# Design review of a minibinder against a coral PLAT domain

The starting design was a 75-residue minibinder set against a strand of the PLAT domain of a polycystin-1-related protein from Acropora millepora. All structures and binding effects were computed, and none was measured.

Target sequence: SRFQLSVQTGHWFGAGTSADVYLILHDNDVVSHPVELKYVGKPLFQRSSCDVFLLSFPKNLIRNISKIHVWHDNKGDYPSWFLERITIKNVQTGERWVFECNRWLAVDEGNGKVECELF

Starting sequence: MKTYNFKIGAKSKNPNIPPEQIPLDPIEKEELSEEEIEEIAEKKFEEGVKIFKEYLKKKYPEEEFDYEVVVIEQN

Predicted complex (target, then binder):
Amino acid sequence: SRFQLSVQTGHWFGAGTSADVYLILHDNDVVSHPVELKYVGKPLFQRSSCDVFLLSFPKNLIRNISKIHVWHDNKGDYPSWFLERITIKNVQTGERWVFECNRWLAVDEGNGKVECELF
Amino acid sequence: MKTYNFKIGAKSKNPNIPPEQIPLDPIEKEELSEEEIEEIAEKKFEEGVKIFKEYLKKKYPEEEFDYEVVVIEQN
């Protein structure tokens, strides 16, 4: 399956993150391996940015996203991240899921966690 | 021109063993079709898994691993 992920970072000062960001896709009992959301030579997850990733999983059977688990490794000078939402589109079927977050993933903000599960 | 990045992950059912990933050589090409991406990813998976299995067998000789390839496209 081939998915387009759109990751919207908040527009507060400090909303962007220096940390590496990872996610896992769930189709009920079918679970992807962790995927690092990274591009070479491109700054990612900046304040107010919408970062778009095209992911292909040629071997697995994930078709319908029931939840996602997203986290970051809290590294670098500015690790706190305000995640607004992640939108996922199956580019083959046109199906679309919106995972609202609207909270800090940070050790010193919000609930103090750098990870969340979104349904 | 797009860059197609490939990674192979290995995950064990044993929760004490962290998942591992290795990157494979990227491909830089004009936009590929879905079928072309799948064909290239399959070849890279088959070749990469052989090497990964040999490494993990030496490191964790008693463990079985599940393997997955992911392709990340970058403009």

Binder strand 4 paired with the target through backbone hydrogen bonds from V71 to target S56 and from E73 to target L54. Helix 1 lay against target R2, P58, K59 and Q92, while strands 1 and 2 reached the target loop carrying H33, P34 and E36. Each candidate was an edit to the template, meaning the best binder up to that point.

1. F45K, in helix 1, left predicted binding essentially unchanged, and the template was kept. The phenylalanine had rested against target K59, whereas the lysine found no lasting partner. The salt bridge from binder E42 to K59 also disappeared, as did the contact of binder V69 with target P58, suggesting that these interactions contributed little here.

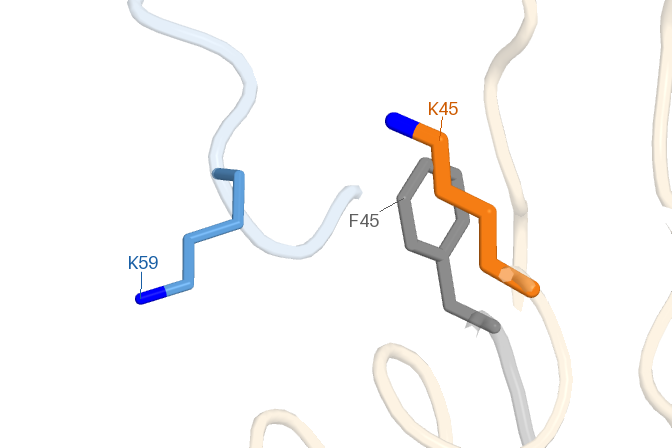
F45K beside target K59, with the old side chain in gray, the new one in orange and the target in blue. The close-ups each come from a single predicted structure, whose polar contacts are dashed; only those that persist from model to model count as bonds in the text.

2. Q74E, at the end of strand 4, ranked lower and was dropped. Like glutamine, glutamate lay against target Y39 and hydrogen-bonded to the backbone of target V40, and binder K11 gained a bond to the backbone of target S32. These contacts did not explain the loss, though partly shielding a charge from water may have been costly.

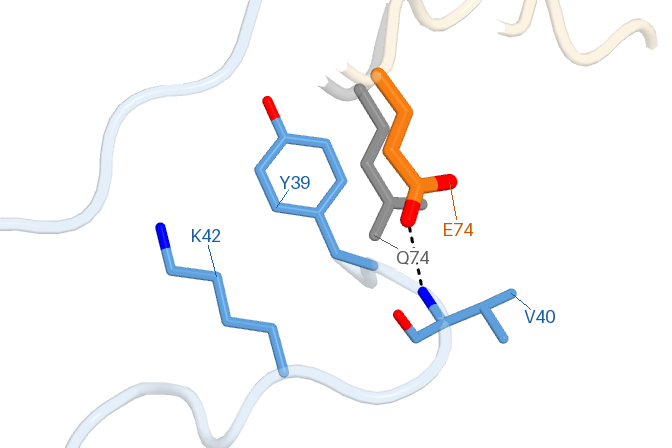
Q74E with target Y39, V40 and K42.

3. V69I, in strand 4, improved predicted binding and became the template. Both side chains touched target P58 and K59. With no new partner involved, isoleucine's extra carbon probably gave a closer fit against the proline ring and the nonpolar stem of the lysine.

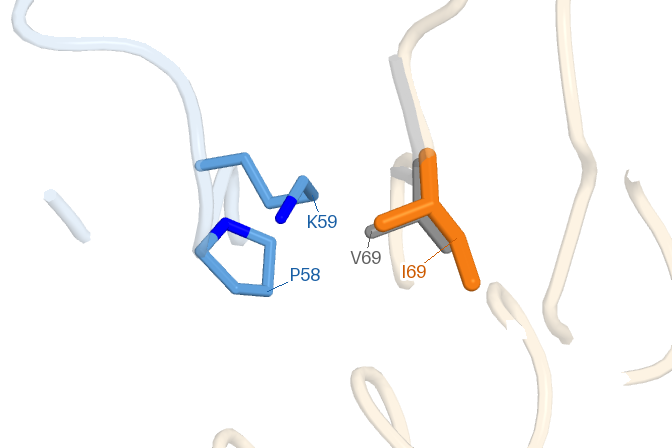
V69I next to target P58 and K59.

4. V70N, one position along the strand, ranked higher and was carried forward with I69. Valine had touched target F57; asparagine reached both L55 and F57, while binder V71 stopped packing against target S56. No new hydrogen bond appeared, so the benefit of a polar residue beside these hydrophobic side chains may have come from its shape.

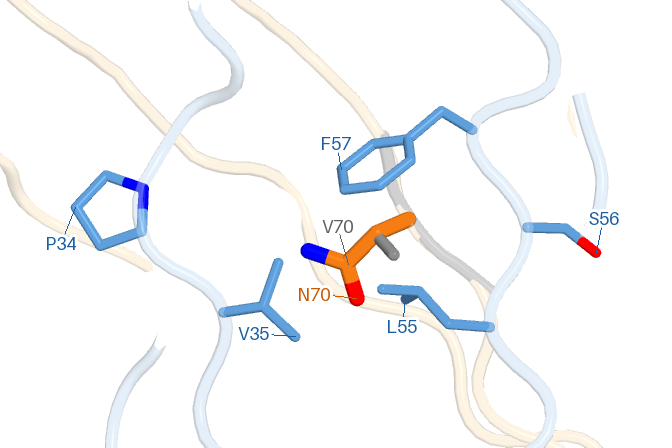
V70N among target P34, V35, L55, S56 and F57.

5. Q74D sharply reduced predicted binding and was discarded. Aspartate stayed against target Y39 but lost the hydrogen bond to the V40 backbone. Binder E42 and F45 also parted from target K59, and binder P19 from target P34. Carrying glutamate's charge on a shorter side chain, aspartate plausibly added a lack of reach to the same penalty.

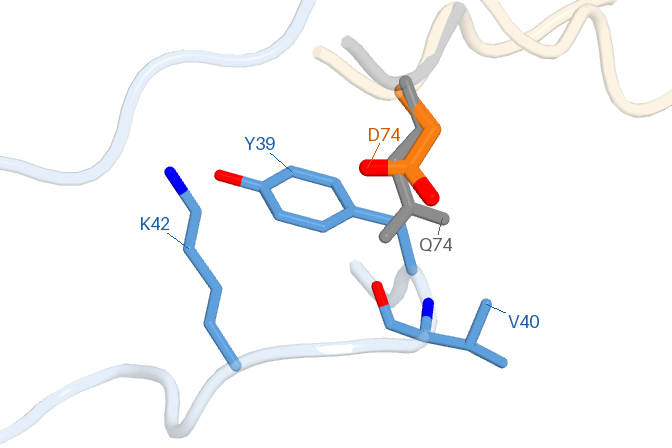
Q74D shown with target Y39, V40 and K42.

6. With K11E, in strand 1, the candidate ranked below the template. Lysine had leaned on target H33, and glutamate touched both H33 and P34. Meanwhile binder E68 traded its contact with target S32 for one with N60. Another acid near the binder's D66 and E68 may have unsettled this part of the interface.

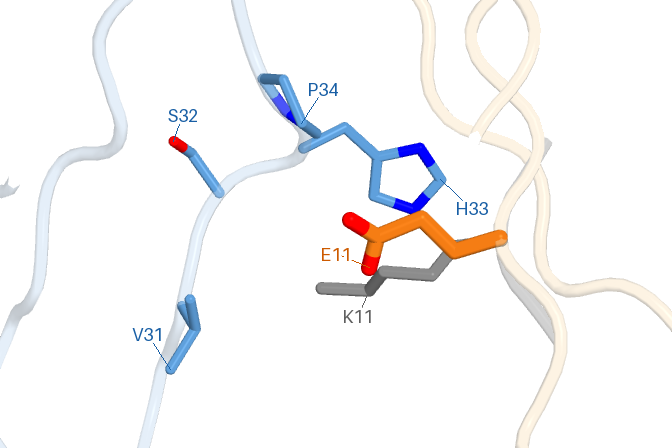
K11E alongside target V31, S32, H33 and P34.

7. A41L, in helix 1, improved predicted binding and joined I69 and N70 in the template. Alanine had sat against target P58, yet leucine only grazed S56, F57 and P58. The gain therefore seemed indirect, perhaps from a resettled helix: binder E38 now lay against target K59 and hydrogen-bonded to its backbone, while binder E42 and F45 let go of it. Binder V71 regained its packing against target S56, and binder P19 left target P34.

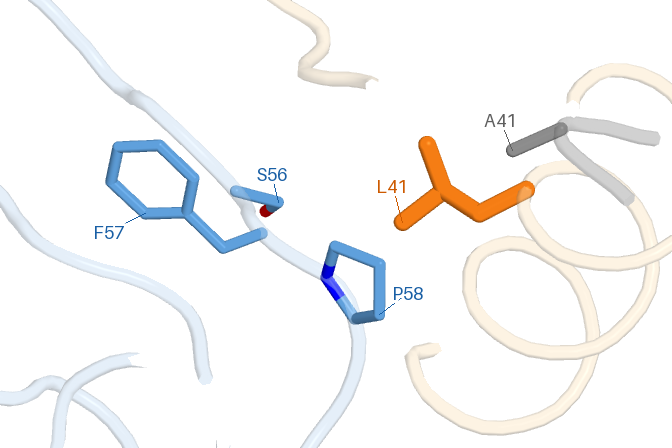
A41L near target S56, F57 and P58.

8. N70V, restoring the original residue, ranked far lower, so asparagine stayed. Valine kept target F57 but exchanged L55 for V35, and binder E38 lost both interactions with target K59. New contacts from binder P19 and I72 did not compensate. Asparagine had now outranked valine in two backgrounds, suggesting that fit mattered more here than hydrophobicity.

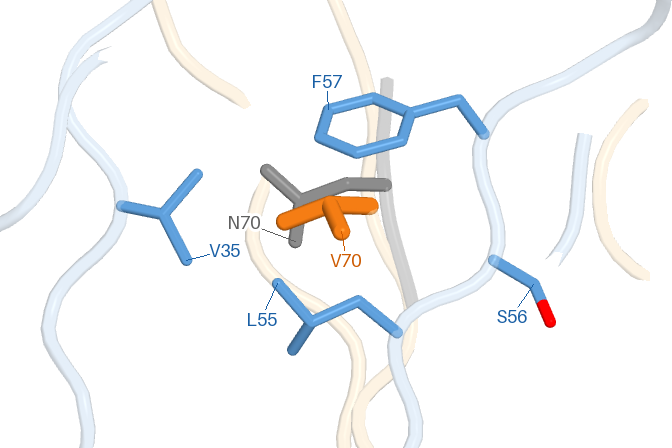
N70V with target V35, L55, S56 and F57.

9. After I72F, in strand 4, predicted binding was about the same, and the edit was not adopted. Isoleucine had touched target L55, while the ring spread across target V35, L37, Y39, F53 and L55. This hydrophobic patch evidently had room for an aromatic group, but the broader contact brought no clear advantage.

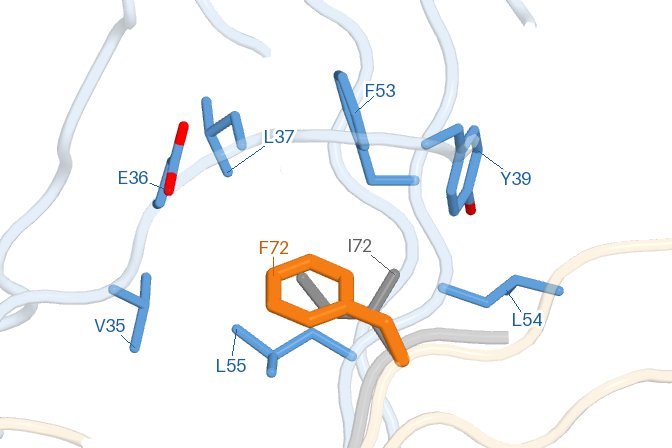
I72F amid target V35, L37, Y39, F53 and L55.

10. E73K, also in strand 4, greatly reduced predicted binding and was rejected. Lysine preserved the backbone pairing and packing with target L54 but lost the salt bridge to target R2 and the backbone hydrogen bond to Y39. Binder E38 formed a bridge to R2 and gave up its bond to target K59. Replacing an attraction to the arginine with a like charge was the likely cause.

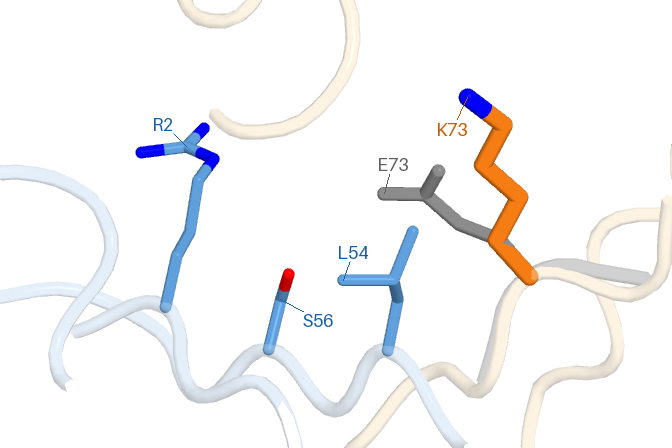
E73K beside target R2, L54 and S56.

11. The V71W candidate ranked lower, leaving the template in place. Tryptophan maintained the strand pairing and packing with target S56 and extended to F57 and P58, but binder E38 came away from target K59. The bulky ring may have crowded the space where helix 1 met the target.

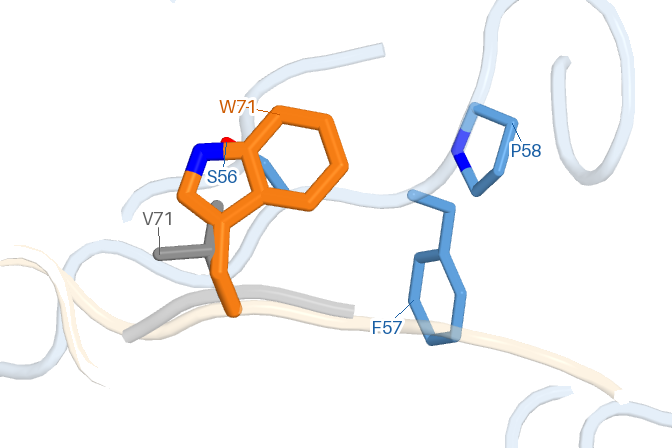
V71W with target S56, F57 and P58.

12. Q74R caused a large drop in predicted binding and was set aside. Arginine still touched target Y39, but it lost the bond to the V40 backbone and brought its positive charge up against target K42. Hydrogen bonds from binder D66 to target H33 and binder E73 to target Y39 also vanished. Taken with the acidic variants, this suggested that the site suited a neutral side chain able to reach the V40 backbone.

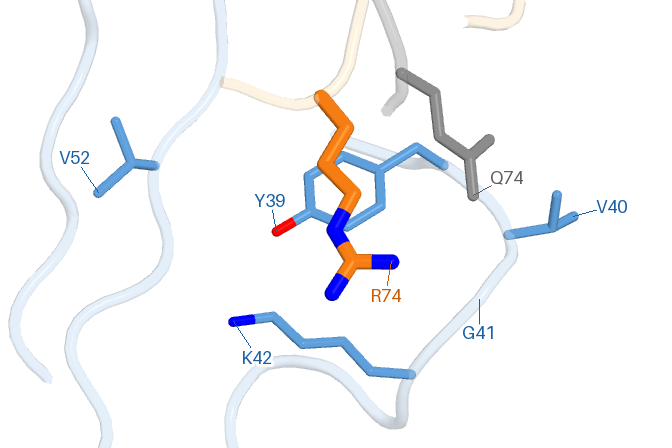
Q74R among target Y39, V40, G41, K42 and V52.

13. E68F, in strand 4, ranked far below the template. Glutamate had nestled among target S32, H33, F57 and L61 and hydrogen-bonded to the H33 backbone; phenylalanine kept only packing against H33. Binder K11 and E38 lost their contacts too, although binder N70 gained a bond to H33. The rigid ring could not supply the original hydrogen bond and probably fitted the recess poorly.

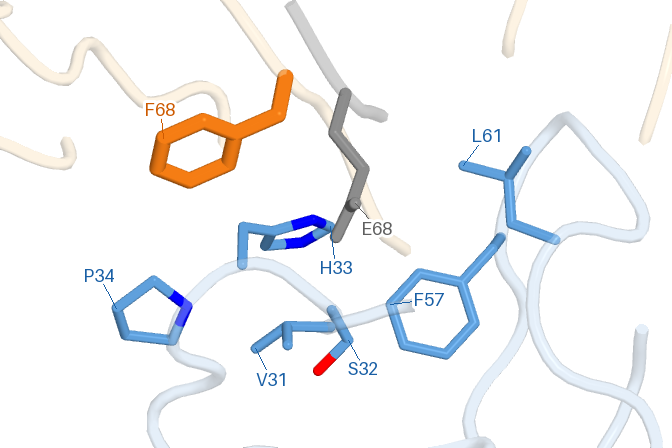
E68F with target S32, H33, F57, L61 and their neighbors.

14. K7N, in strand 1, made no appreciable difference to predicted binding, and lysine was retained. The salt bridge to target E36 went, with no stable contact replacing it, and binder E73 lost its backbone bond to target Y39. The bridge appeared dispensable, as can happen when water competes well for both charges.

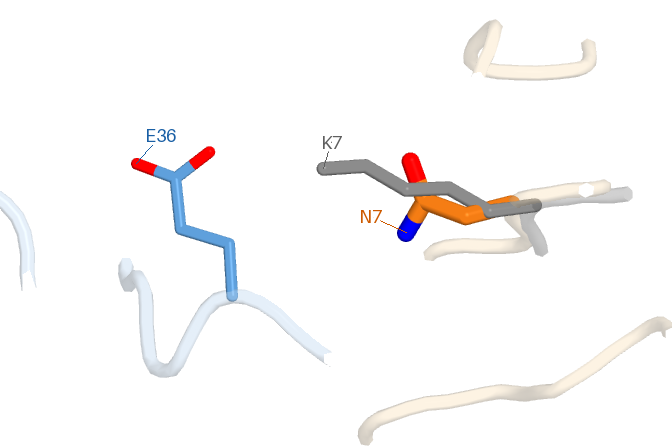
K7N and target E36.

15. Predicted binding was reduced by L41I, so leucine remained. Isoleucine pressed on target P58, which leucine had only brushed, but binder E38 lost its hold on target K59 and binder E68 left target F57. Branching close to the backbone may have shifted the helix. As with alanine, firmer contact with P58 went with a lower rank than leucine achieved.

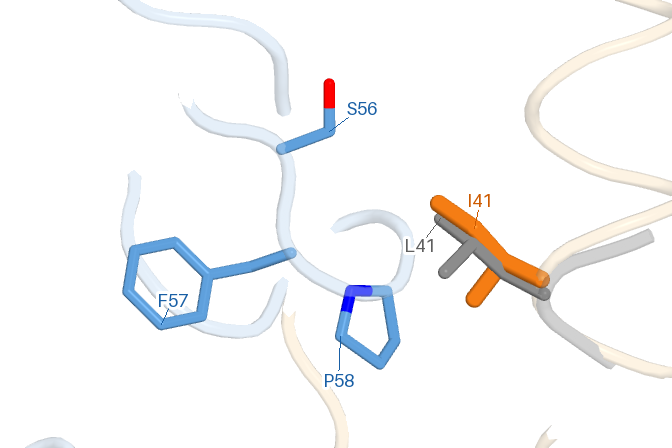
L41I next to target S56, F57 and P58.

16. P23L, in strand 2, ranked lower and was not kept. Neither residue had a persistent target contact, and the changes elsewhere were gains, from binder G9 to target H33 and binder E34 to target R2. The interface offered no explanation; proline may have helped hold the binder's own shape.

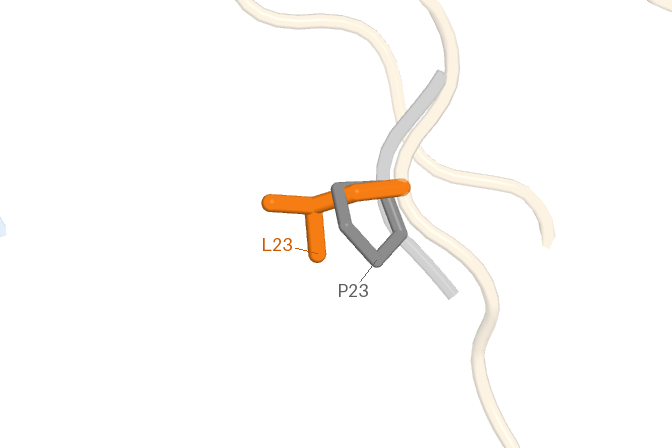
P23L, with no target residue near enough to be drawn.

17. A10S, in strand 1, reduced predicted binding, and the template stood. Both residues only skimmed target H33, but binder D66 lost its hydrogen bond to that histidine and binder E68 its contact with target F57. The added hydroxyl may have disturbed the binder's packing near strand 4.

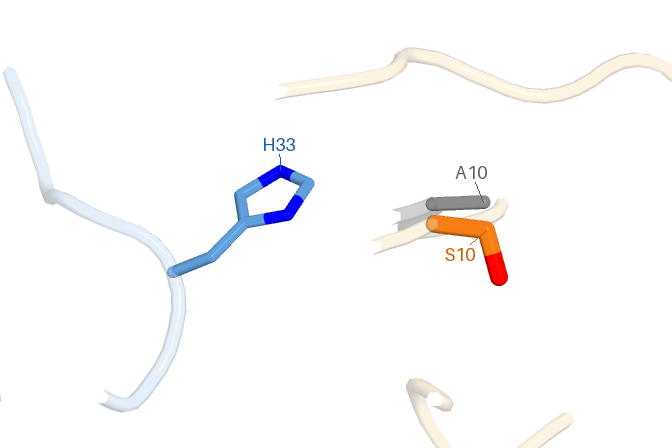
A10S near target H33.

18. V71L ranked far lower and was discarded. Leucine made the same pairing and packing with target S56 as valine, but hydrogen bonds were lost from binder E38, E73 and Q74 to target K59, Y39 and V40, respectively. Extra packing by binder I72 and N75 did not offset this. Since tryptophan also ranked lower, compact, strand-favoring valine probably seated this segment better than larger residues.

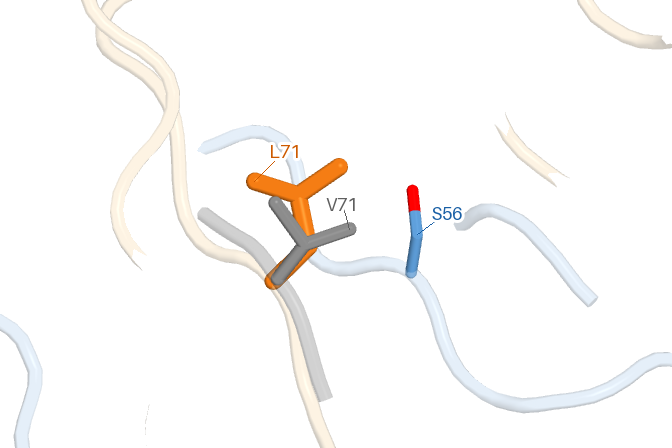
V71L beside target S56.

The best design was candidate 7, carrying A41L+V69I+V70N. It ranked far higher than the starting design, and its interface was predicted with confidence.

Final sequence: MKTYNFKIGAKSKNPNIPPEQIPLDPIEKEELSEEEIEEILEKKFEEGVKIFKEYLKKKYPEEEFDYEINVIEQN

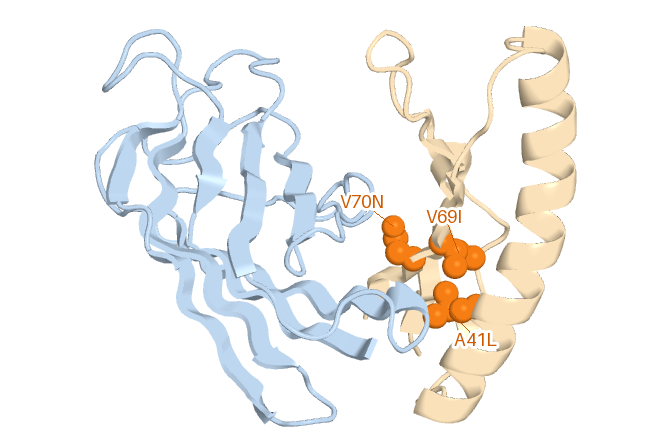
The final complex, with the target in pale blue, the binder in pale orange and the side chains of A41L+V69I+V70N as orange spheres.

The predictions favored a binder whose strand 4 paired with target L54 and S56 and was secured by polar side chains at both ends. Binder E68 bonded to the backbone of target H33, E73 formed a salt bridge with target R2, and neutral Q74 reached the backbone of target V40. Between them, the preferred binder residues were isoleucine at 69 against target P58, asparagine at 70 against target L55 and F57, and a small valine at 71. In helix 1, leucine did best at 41, possibly by letting binder E38 engage target K59.

Binder positions 7, 45 and 72 each tolerated the one substitution tried, while K11, A10 and P23 were better left alone, even though the last two had little or no target contact. The predictions argued against a charge of either sign at 74, a positive charge at 73, an aromatic ring at 68, a return to valine at 70 and extra bulk at 71.